Side-chain replacements in a minibinder against a plasmid stabilization system protein

The target was a plasmid stabilization system protein from the Terrabacteria group, possibly a single domain of it, and the binder was a helical miniprotein of 84 residues.

Target sequence: MSNWQYILLKPAERYLKRIQPKQRQRIFQELDRLLSDPTQVDFKKLEGRTGYRLRVGSYRILIEINREEYLFIITNIGSRGDIYK

Starting binder sequence: DELVEELIRLVREFADIIKNEEDNKETGVRAYRINRKIRRIVRRLSPEKRREVREEARALLDAAWEAKGNFTQMEQLIRVVLDQ

Folding the sequences together gives this model.
Amino acid sequence: MSNWQYILLKPAERYLKRIQPKQRQRIFQELDRLLSDPTQVDFKKLEGRTGYRLRVGSYRILIEINREEYLFIITNIGSRGDIYK
Amino acid sequence: DELVEELIRLVREFADIIKNEEDNKETGVRAYRINRKIRRIVRRLSPEKRREVREEARALLDAAWEAKGNFTQMEQLIRVVLDQ
């Protein structure tokens, strides 16, 4: 019955505009999979920080959850070495 | 007419958040809630009333776009309000 959605904050949107369209599509497909079933994606709570990350190949997608709104908030996207700084 | 007035008020509020407030999770959630309310109202409007609001809604959203650039939630509103 709940209908989970996601929103992208500006840092995440800016990053997506800079990468190749094929990789952007791959990330959106994995976000859609997250909405359907979080157990089918590489989605884990961050160690030592608030929030979660979704791994898509070399990309890391930082996510916070608003459970009241059934909403994933995509706060940032980056590569493995850069995203946590 | 009350529905039309409420719709324009919500579009203005959405645009103001995008233009004037810091982009963070709290403001993102507020914009999302407003977007949802707008979509619910648009479903209840006749085609004639949708056309009636289109110009003012477009002006508000264009101003936000000029200030902050295109945004996924803004694209959703544009499709629902302006292209329907």

The site on the target spanned strands and neighbouring helices. The strands presented the hydrophobic Ile7, Leu71 and Ile73 alongside the polar Gln5 and Glu64. A loop residue, Leu9, led into a helix bearing Lys10, Glu13 and Lys17, and another helical segment carried Glu69.

In the starting design, the binder's second helix met this surface through Lys25, Val29, Tyr32, Arg33 and Arg36. Binder loops contributed Asp23 and Phe71, and the fourth helix added Thr72 and Gln73. All structures and effects on binding described here were computed, not measured, and reflect how a predictive model judged the interface.

1. Replacing binder Arg36 with tryptophan (Arg36Trp) was predicted to be very harmful. From the second helix, the arginine had formed a salt bridge with target Glu69. Tryptophan is bulky and uncharged, so it probably removed a useful attraction while demanding more room. The variant could not be placed on the target with confidence, and the starting design was retained.

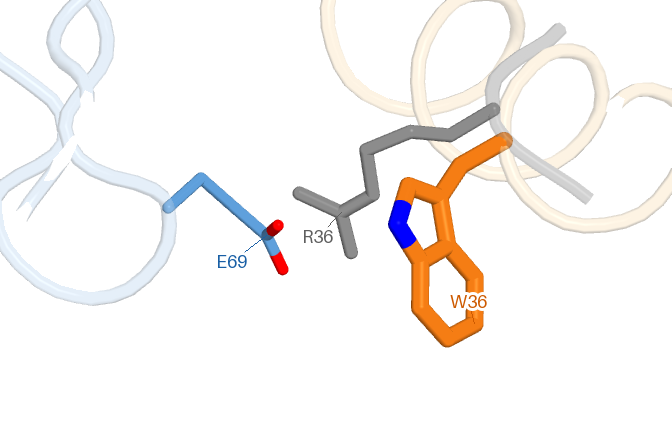
Arg36Trp laid onto the earlier design's pose, with the old side chain in gray, the new one in orange and target Glu69 in blue. The close-ups each come from a single predicted structure, whose polar contacts are dashed; the text follows the consensus of the predictions, so the two can differ.

2. The Gln73Val variant, altered in the binder's fourth helix, scored far below the starting design. Gln73 had rested against target Ile7, whereas the valine variant gave no reliable binding arrangement. Valine might seem a natural partner for isoleucine, but it is short, branches close to the backbone and is less comfortable in a helix, any of which could have mattered.

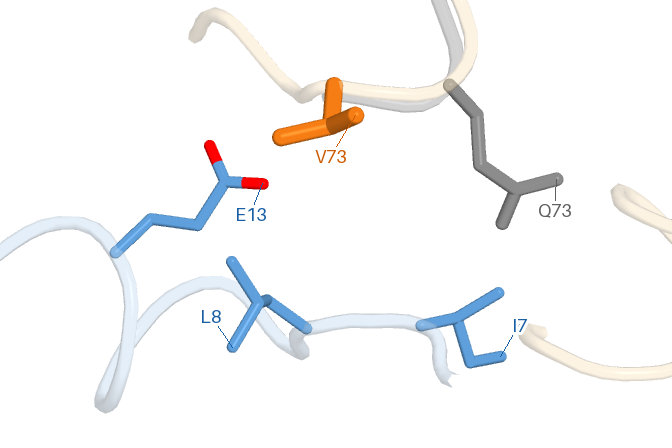
Gln73Val superimposed on the earlier design's pose, with target Ile7, Leu8 and Glu13.

3. With Phe71Pro, in the loop before the fourth helix, the binder came out behind in the prediction. The phenyl ring had lain against target Lys10 and Glu13, whose side chains offer nonpolar carbon beneath their charged tips. Proline lacks that broad surface and restricts the backbone, so lost packing or a distorted loop was plausible, although the modelled complex was too uncertain to tell.

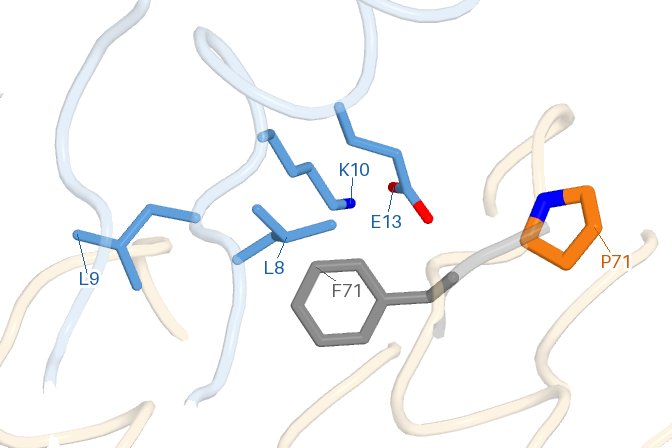
Phe71Pro beside target Leu8, Leu9, Lys10 and Glu13.

4. The loop replacement Asn24Asp was predicted to be harmless, but brought no gain and was not kept. Both the old and the new binder residue only grazed target Leu9. A side chain so little engaged could apparently take on a negative charge without consequence.

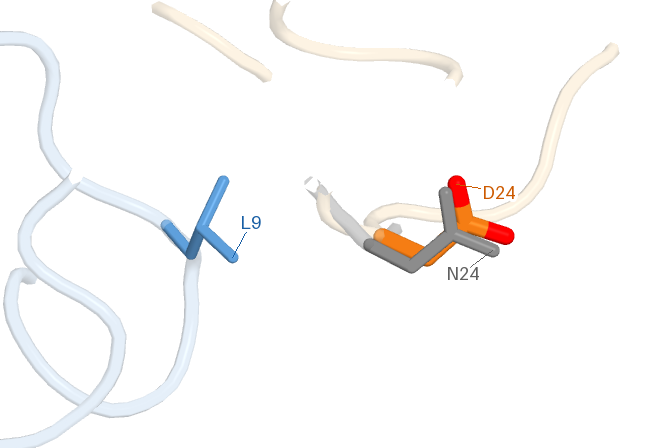
Asn24Asp next to target Leu9.

5. Gln73Phe scored far below the starting design. An aromatic ring might have extended the binder's contact with target Ile7, but no dependable placement emerged. Taken with the valine result, this suggested that making position 73 hydrophobic did not suit the site, whether the side chain was small or large.

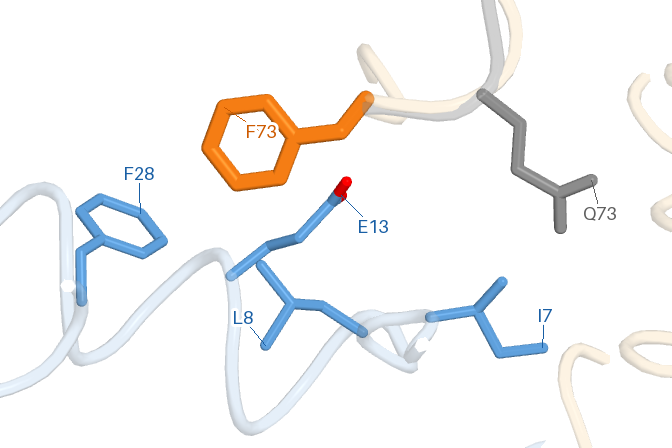
Gln73Phe with target Ile7, Leu8, Glu13 and Phe28.

6. Gln73Arg came out far ahead of the starting design in the prediction. Where glutamine had touched target Ile7, arginine lay against target Tyr6 and formed hydrogen bonds to the Tyr6 backbone and to target Gln5. Nearby, binder Met74 now packed against target Ile7, and binder Leu77 against target Gln5. A long side chain tipped with hydrogen-bond donors seemed to reach polar groups on the strand and help seat the fourth helix. This variant became the best design so far.

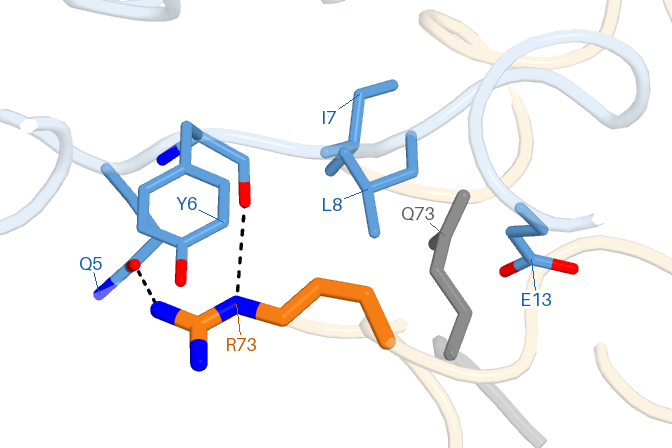
Gln73Arg with target Gln5, Tyr6, Ile7, Leu8 and Glu13.

7. Added to the Arg73 design, Asn70Phe scored about level with it. In this binder loop, asparagine had brushed target Lys10, and phenylalanine made only glancing contact with target Glu13, Arg14 and Lys17. The backbone of binder Gly69 gained a hydrogen bond to Lys17, but without net benefit, and the ring probably buried too little surface to help. Asn70 was retained.

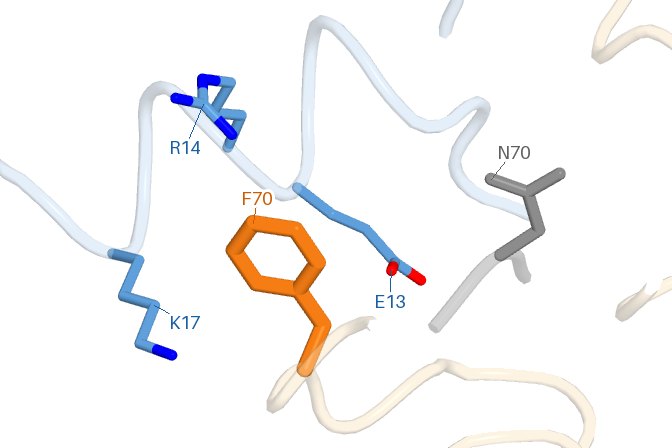
Asn70Phe near target Glu13, Arg14 and Lys17, with the old binder laid onto the new pose.

8. Tyr32Phe, which removed a hydroxyl group from the binder's second helix, was predicted to be harmful. The ring still sat against target Gln5, Ile7 and Leu71, and binder Arg36 gained a hydrogen bond to the backbone of target Glu69. However, Gln5 lost both its hydrogen bond from binder Arg73 and its packing with binder Leu77. The hydroxyl may therefore have helped to organize the surroundings of Gln5 indirectly.

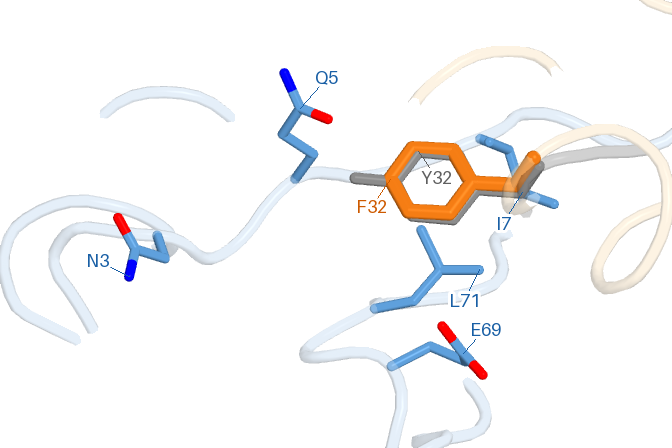
Tyr32Phe among target Asn3, Gln5, Ile7, Glu69 and Leu71.

9. The Val29Gln variant fell far behind the best design so far in the prediction. In that design, Val29 of the binder's second helix made only light contact with target Asn66, Glu69, Leu71 and Ile73, so lost contacts alone hardly explained the drop. The variant had no trustworthy bound structure. One possibility was that a longer, polar side chain could not fit beside the hydrophobic strand residues.

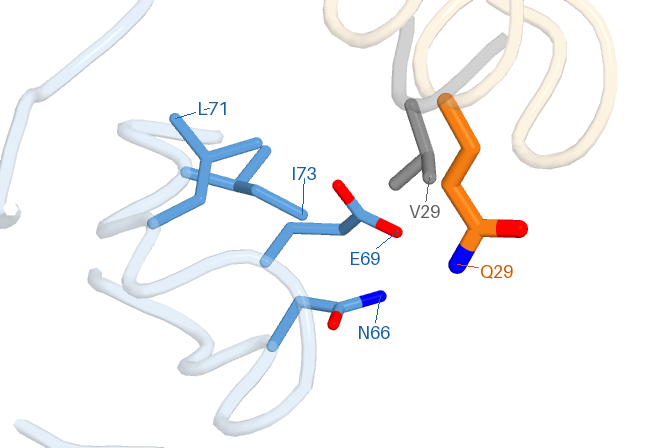
Val29Gln overlaid on the earlier design's pose, with target Asn66, Glu69, Leu71 and Ile73.

10. Tyr32Ile was predicted to destabilize the complex severely. The binder's tyrosine had covered target Gln5, Ile7 and Leu71, and with isoleucine the binder's position became uncertain. Because phenylalanine had preserved this packing at a smaller cost, the patch appeared to need the reach and flat face of a ring as well as hydrophobicity.

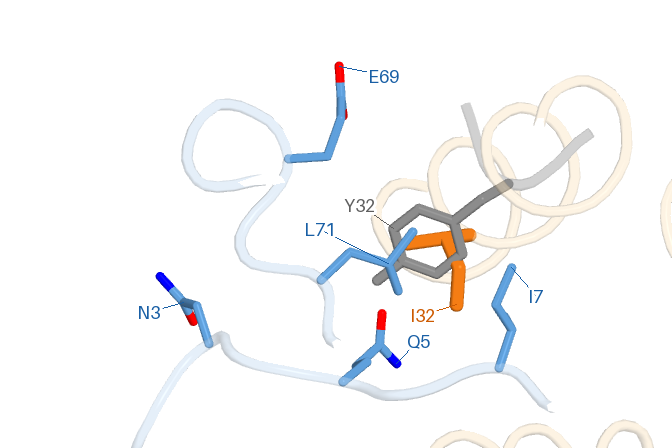
Tyr32Ile with target Asn3, Gln5, Ile7, Glu69 and Leu71.

11. Tyr32Gln scored far below the best design so far, and yielded no convincing complex. Glutamine can form hydrogen bonds, as the tyrosine hydroxyl can, but offers little surface to cover target Ile7 and Leu71. The replacements at binder position 32 together suggested that the ring mattered most and the hydroxyl added to it.

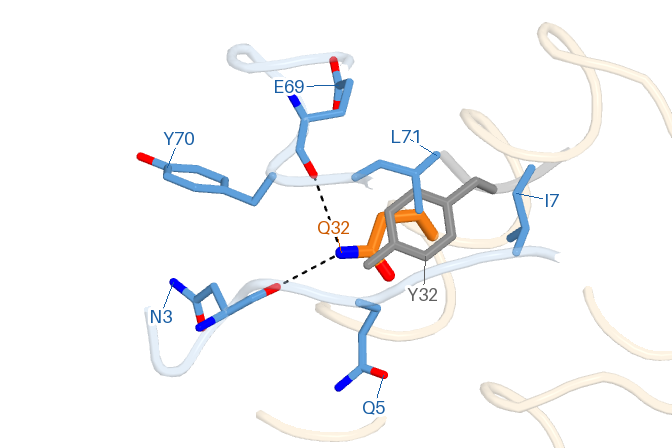
Tyr32Gln with target Asn3, Gln5, Ile7, Glu69, Tyr70 and Leu71.

12. The charge reversal Arg73Glu was predicted to be strongly harmful. The binder's arginine had packed against target Tyr6 and hydrogen-bonded to its backbone and to target Gln5. Glutamate is shorter and cannot donate a hydrogen bond to a backbone carbonyl, which may explain why no well-defined binding mode was found.

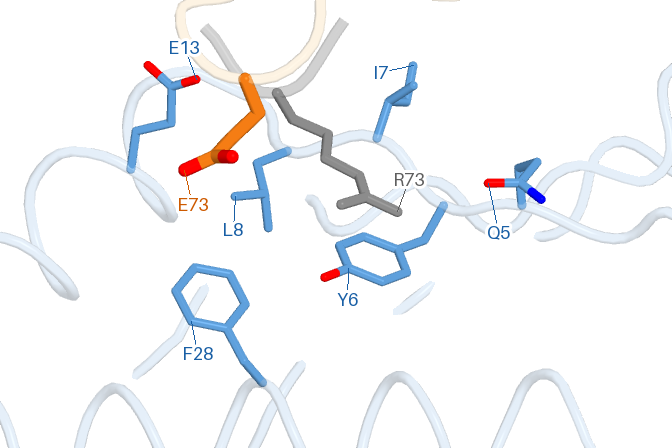
Arg73Glu near target Gln5, Tyr6, Ile7, Leu8, Glu13 and Phe28.

13. Asp23Arg, in the loop before the binder's second helix, came out far behind in the prediction. Aspartate had packed against target Leu9 and Lys10 and hydrogen-bonded to the Lys10 backbone. Arginine kept similar contacts and added a hydrogen bond to the backbone of target Leu8 and a salt bridge with target Glu13. It also brought a positive charge close to Lys10, while binder Arg73 exchanged its bond to the target Tyr6 backbone for a salt bridge with target Asp32. Repulsion and the disturbance of Arg73 probably outweighed the new contacts.

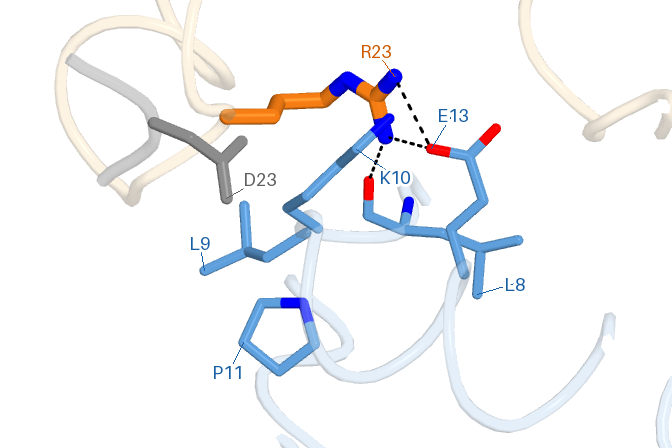
Asp23Arg beside target Leu8, Leu9, Lys10, Pro11 and Glu13.

14. Asp23Asn scored above the best design so far. Asparagine kept the packing against target Leu9 and Lys10, made a backbone-to-backbone hydrogen bond with Lys10, and gained a hydrogen bond to the backbone of target Leu8. Further hydrogen bonds joined binder Arg36 to the backbone of target Glu69, and the backbone of binder Phe71 to target Glu13. Since arginine had also reached Leu8, the likely advantage was making that bond with a small, neutral side chain. Asn23 was carried forward with Arg73.

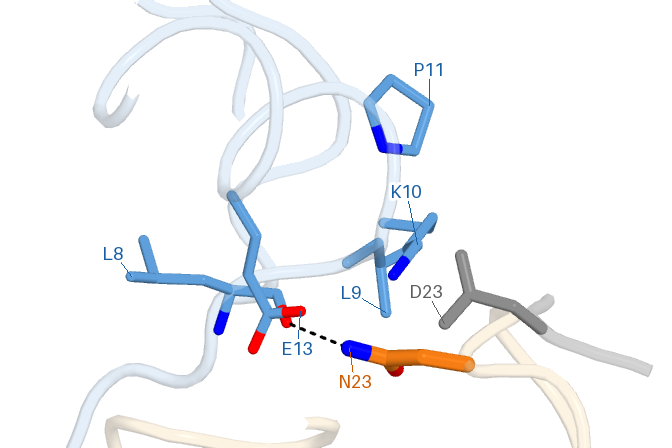
Asp23Asn beside target Leu8, Leu9, Lys10, Pro11 and Glu13.

15. Gly28Ala, in the binder's second helix, was predicted to be helpful. Glycine had scarcely reached target Ile7, and alanine lightly touched both Ile7 and target Leu9. Elsewhere, the backbone of binder Gly69 gained a hydrogen bond to target Lys17. Target Glu13 gained hydrogen bonds from binder Thr72 and the Arg73 backbone, while losing that from the Phe71 backbone. Alanine favors a helix much more than glycine does, so it may have steadied the binder as well as filling a little space. Ala28 joined Asn23 and Arg73 in the best design so far.

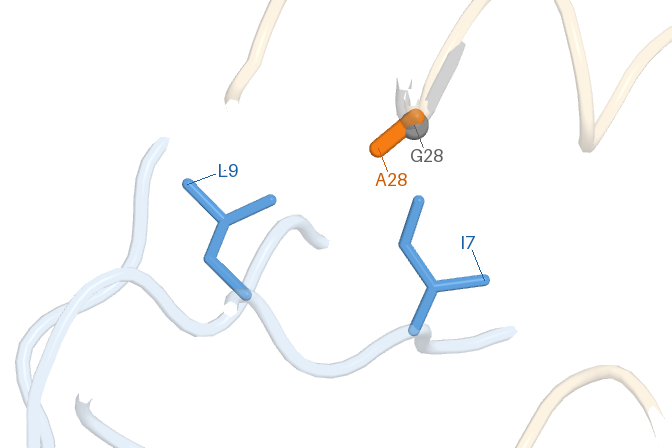
Gly28Ala next to target Ile7 and Leu9.

16. Asn70Phe, now made in the design carrying Asn23 and Ala28, scored far below it. Asparagine had only skimmed target Lys10 and Glu13, whereas the ring packed against Lys10. The backbone of binder Phe71 regained its bond to Glu13, but binder Glu22 lost a salt bridge with Lys10, and binder Asn23 lost its hold on target Leu8 and Leu9. The ring seemed to engage Lys10 at the expense of the other loop. A replacement that had been harmless in one background was thus predicted to be costly in another.

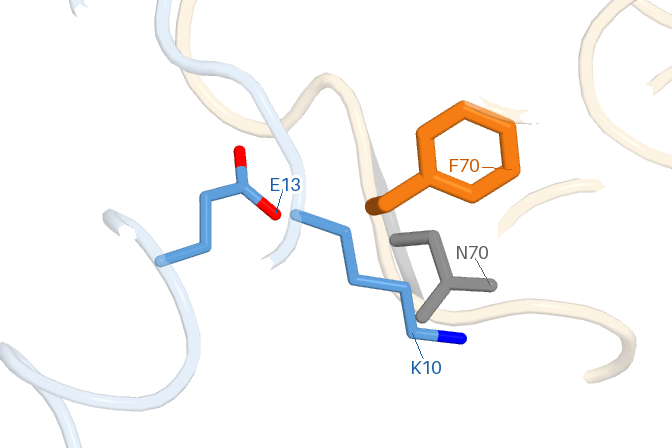
Asn70Phe with target Lys10 and Glu13.

17. Arg73Leu was predicted to destabilize the complex greatly. The binder's arginine had packed against target Tyr6 and Leu8, hydrogen-bonded to target Gln5 and the Tyr6 backbone, and bonded through its own backbone to target Glu13. With leucine, the binder could not be reliably positioned. Like valine and phenylalanine, leucine has no side-chain donors, which supported the view that this position needed a polar tip.

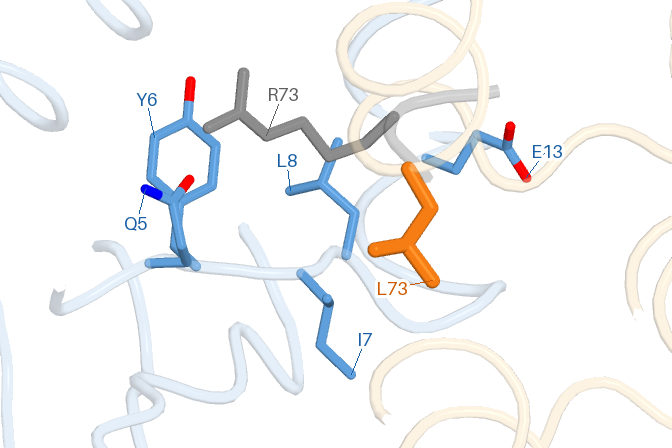
Arg73Leu with target Gln5, Tyr6, Ile7, Leu8 and Glu13.

The best design overall was variant 15, which combined Gln73Arg, Asp23Asn and Gly28Ala. It scored far above the starting design, and its interface was predicted with confidence.

Final binder sequence: DELVEELIRLVREFADIIKNEENNKETAVRAYRINRKIRRIVRRLSPEKRREVREEARALLDAAWEAKGNFTRMEQLIRVVLDQ

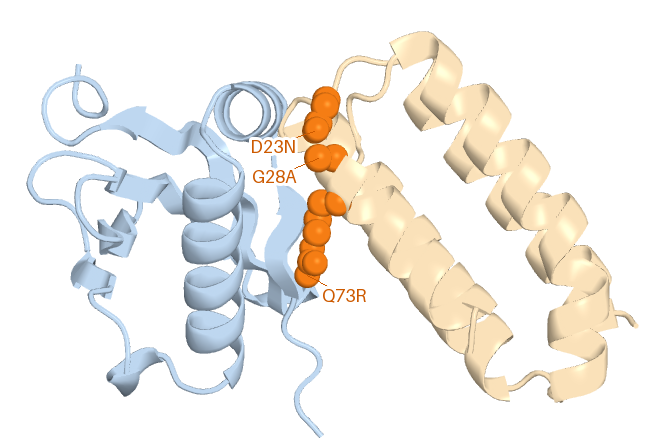
The whole final complex, with the target in pale blue, the binder in pale orange and the side chains that differ from the start as orange spheres.

Against this target, the predictions favored a binder that covered the hydrophobic strand residues while hydrogen-bonding to the adjacent backbone. Binder position 73 did best with arginine, which reached target Gln5 and Tyr6, supported by packing from binder Met74 and Leu77. Position 32 called for tyrosine over target Gln5, Ile7 and Leu71. Position 23 preferred a small neutral amide beside target Leu8 to Lys10, and position 28 preferred alanine to glycine. Around this centre, the modelled charges were complementary: binder Glu22 paired with target Lys10, binder Lys25 with target Glu64, and binder Arg33 and Arg36 with target Glu69, although only Arg36 among these was varied.

The predictions disfavored hydrophobic or acidic residues at binder position 73, loss of the ring or hydroxyl at 32, arginine at 23, glutamine for the compact Val29, tryptophan for Arg36 and proline for Phe71. They also argued against phenylalanine at 70 once Asn23 and Ala28 were present. On the whole, a new contact was favored only when the important existing ones survived alongside it.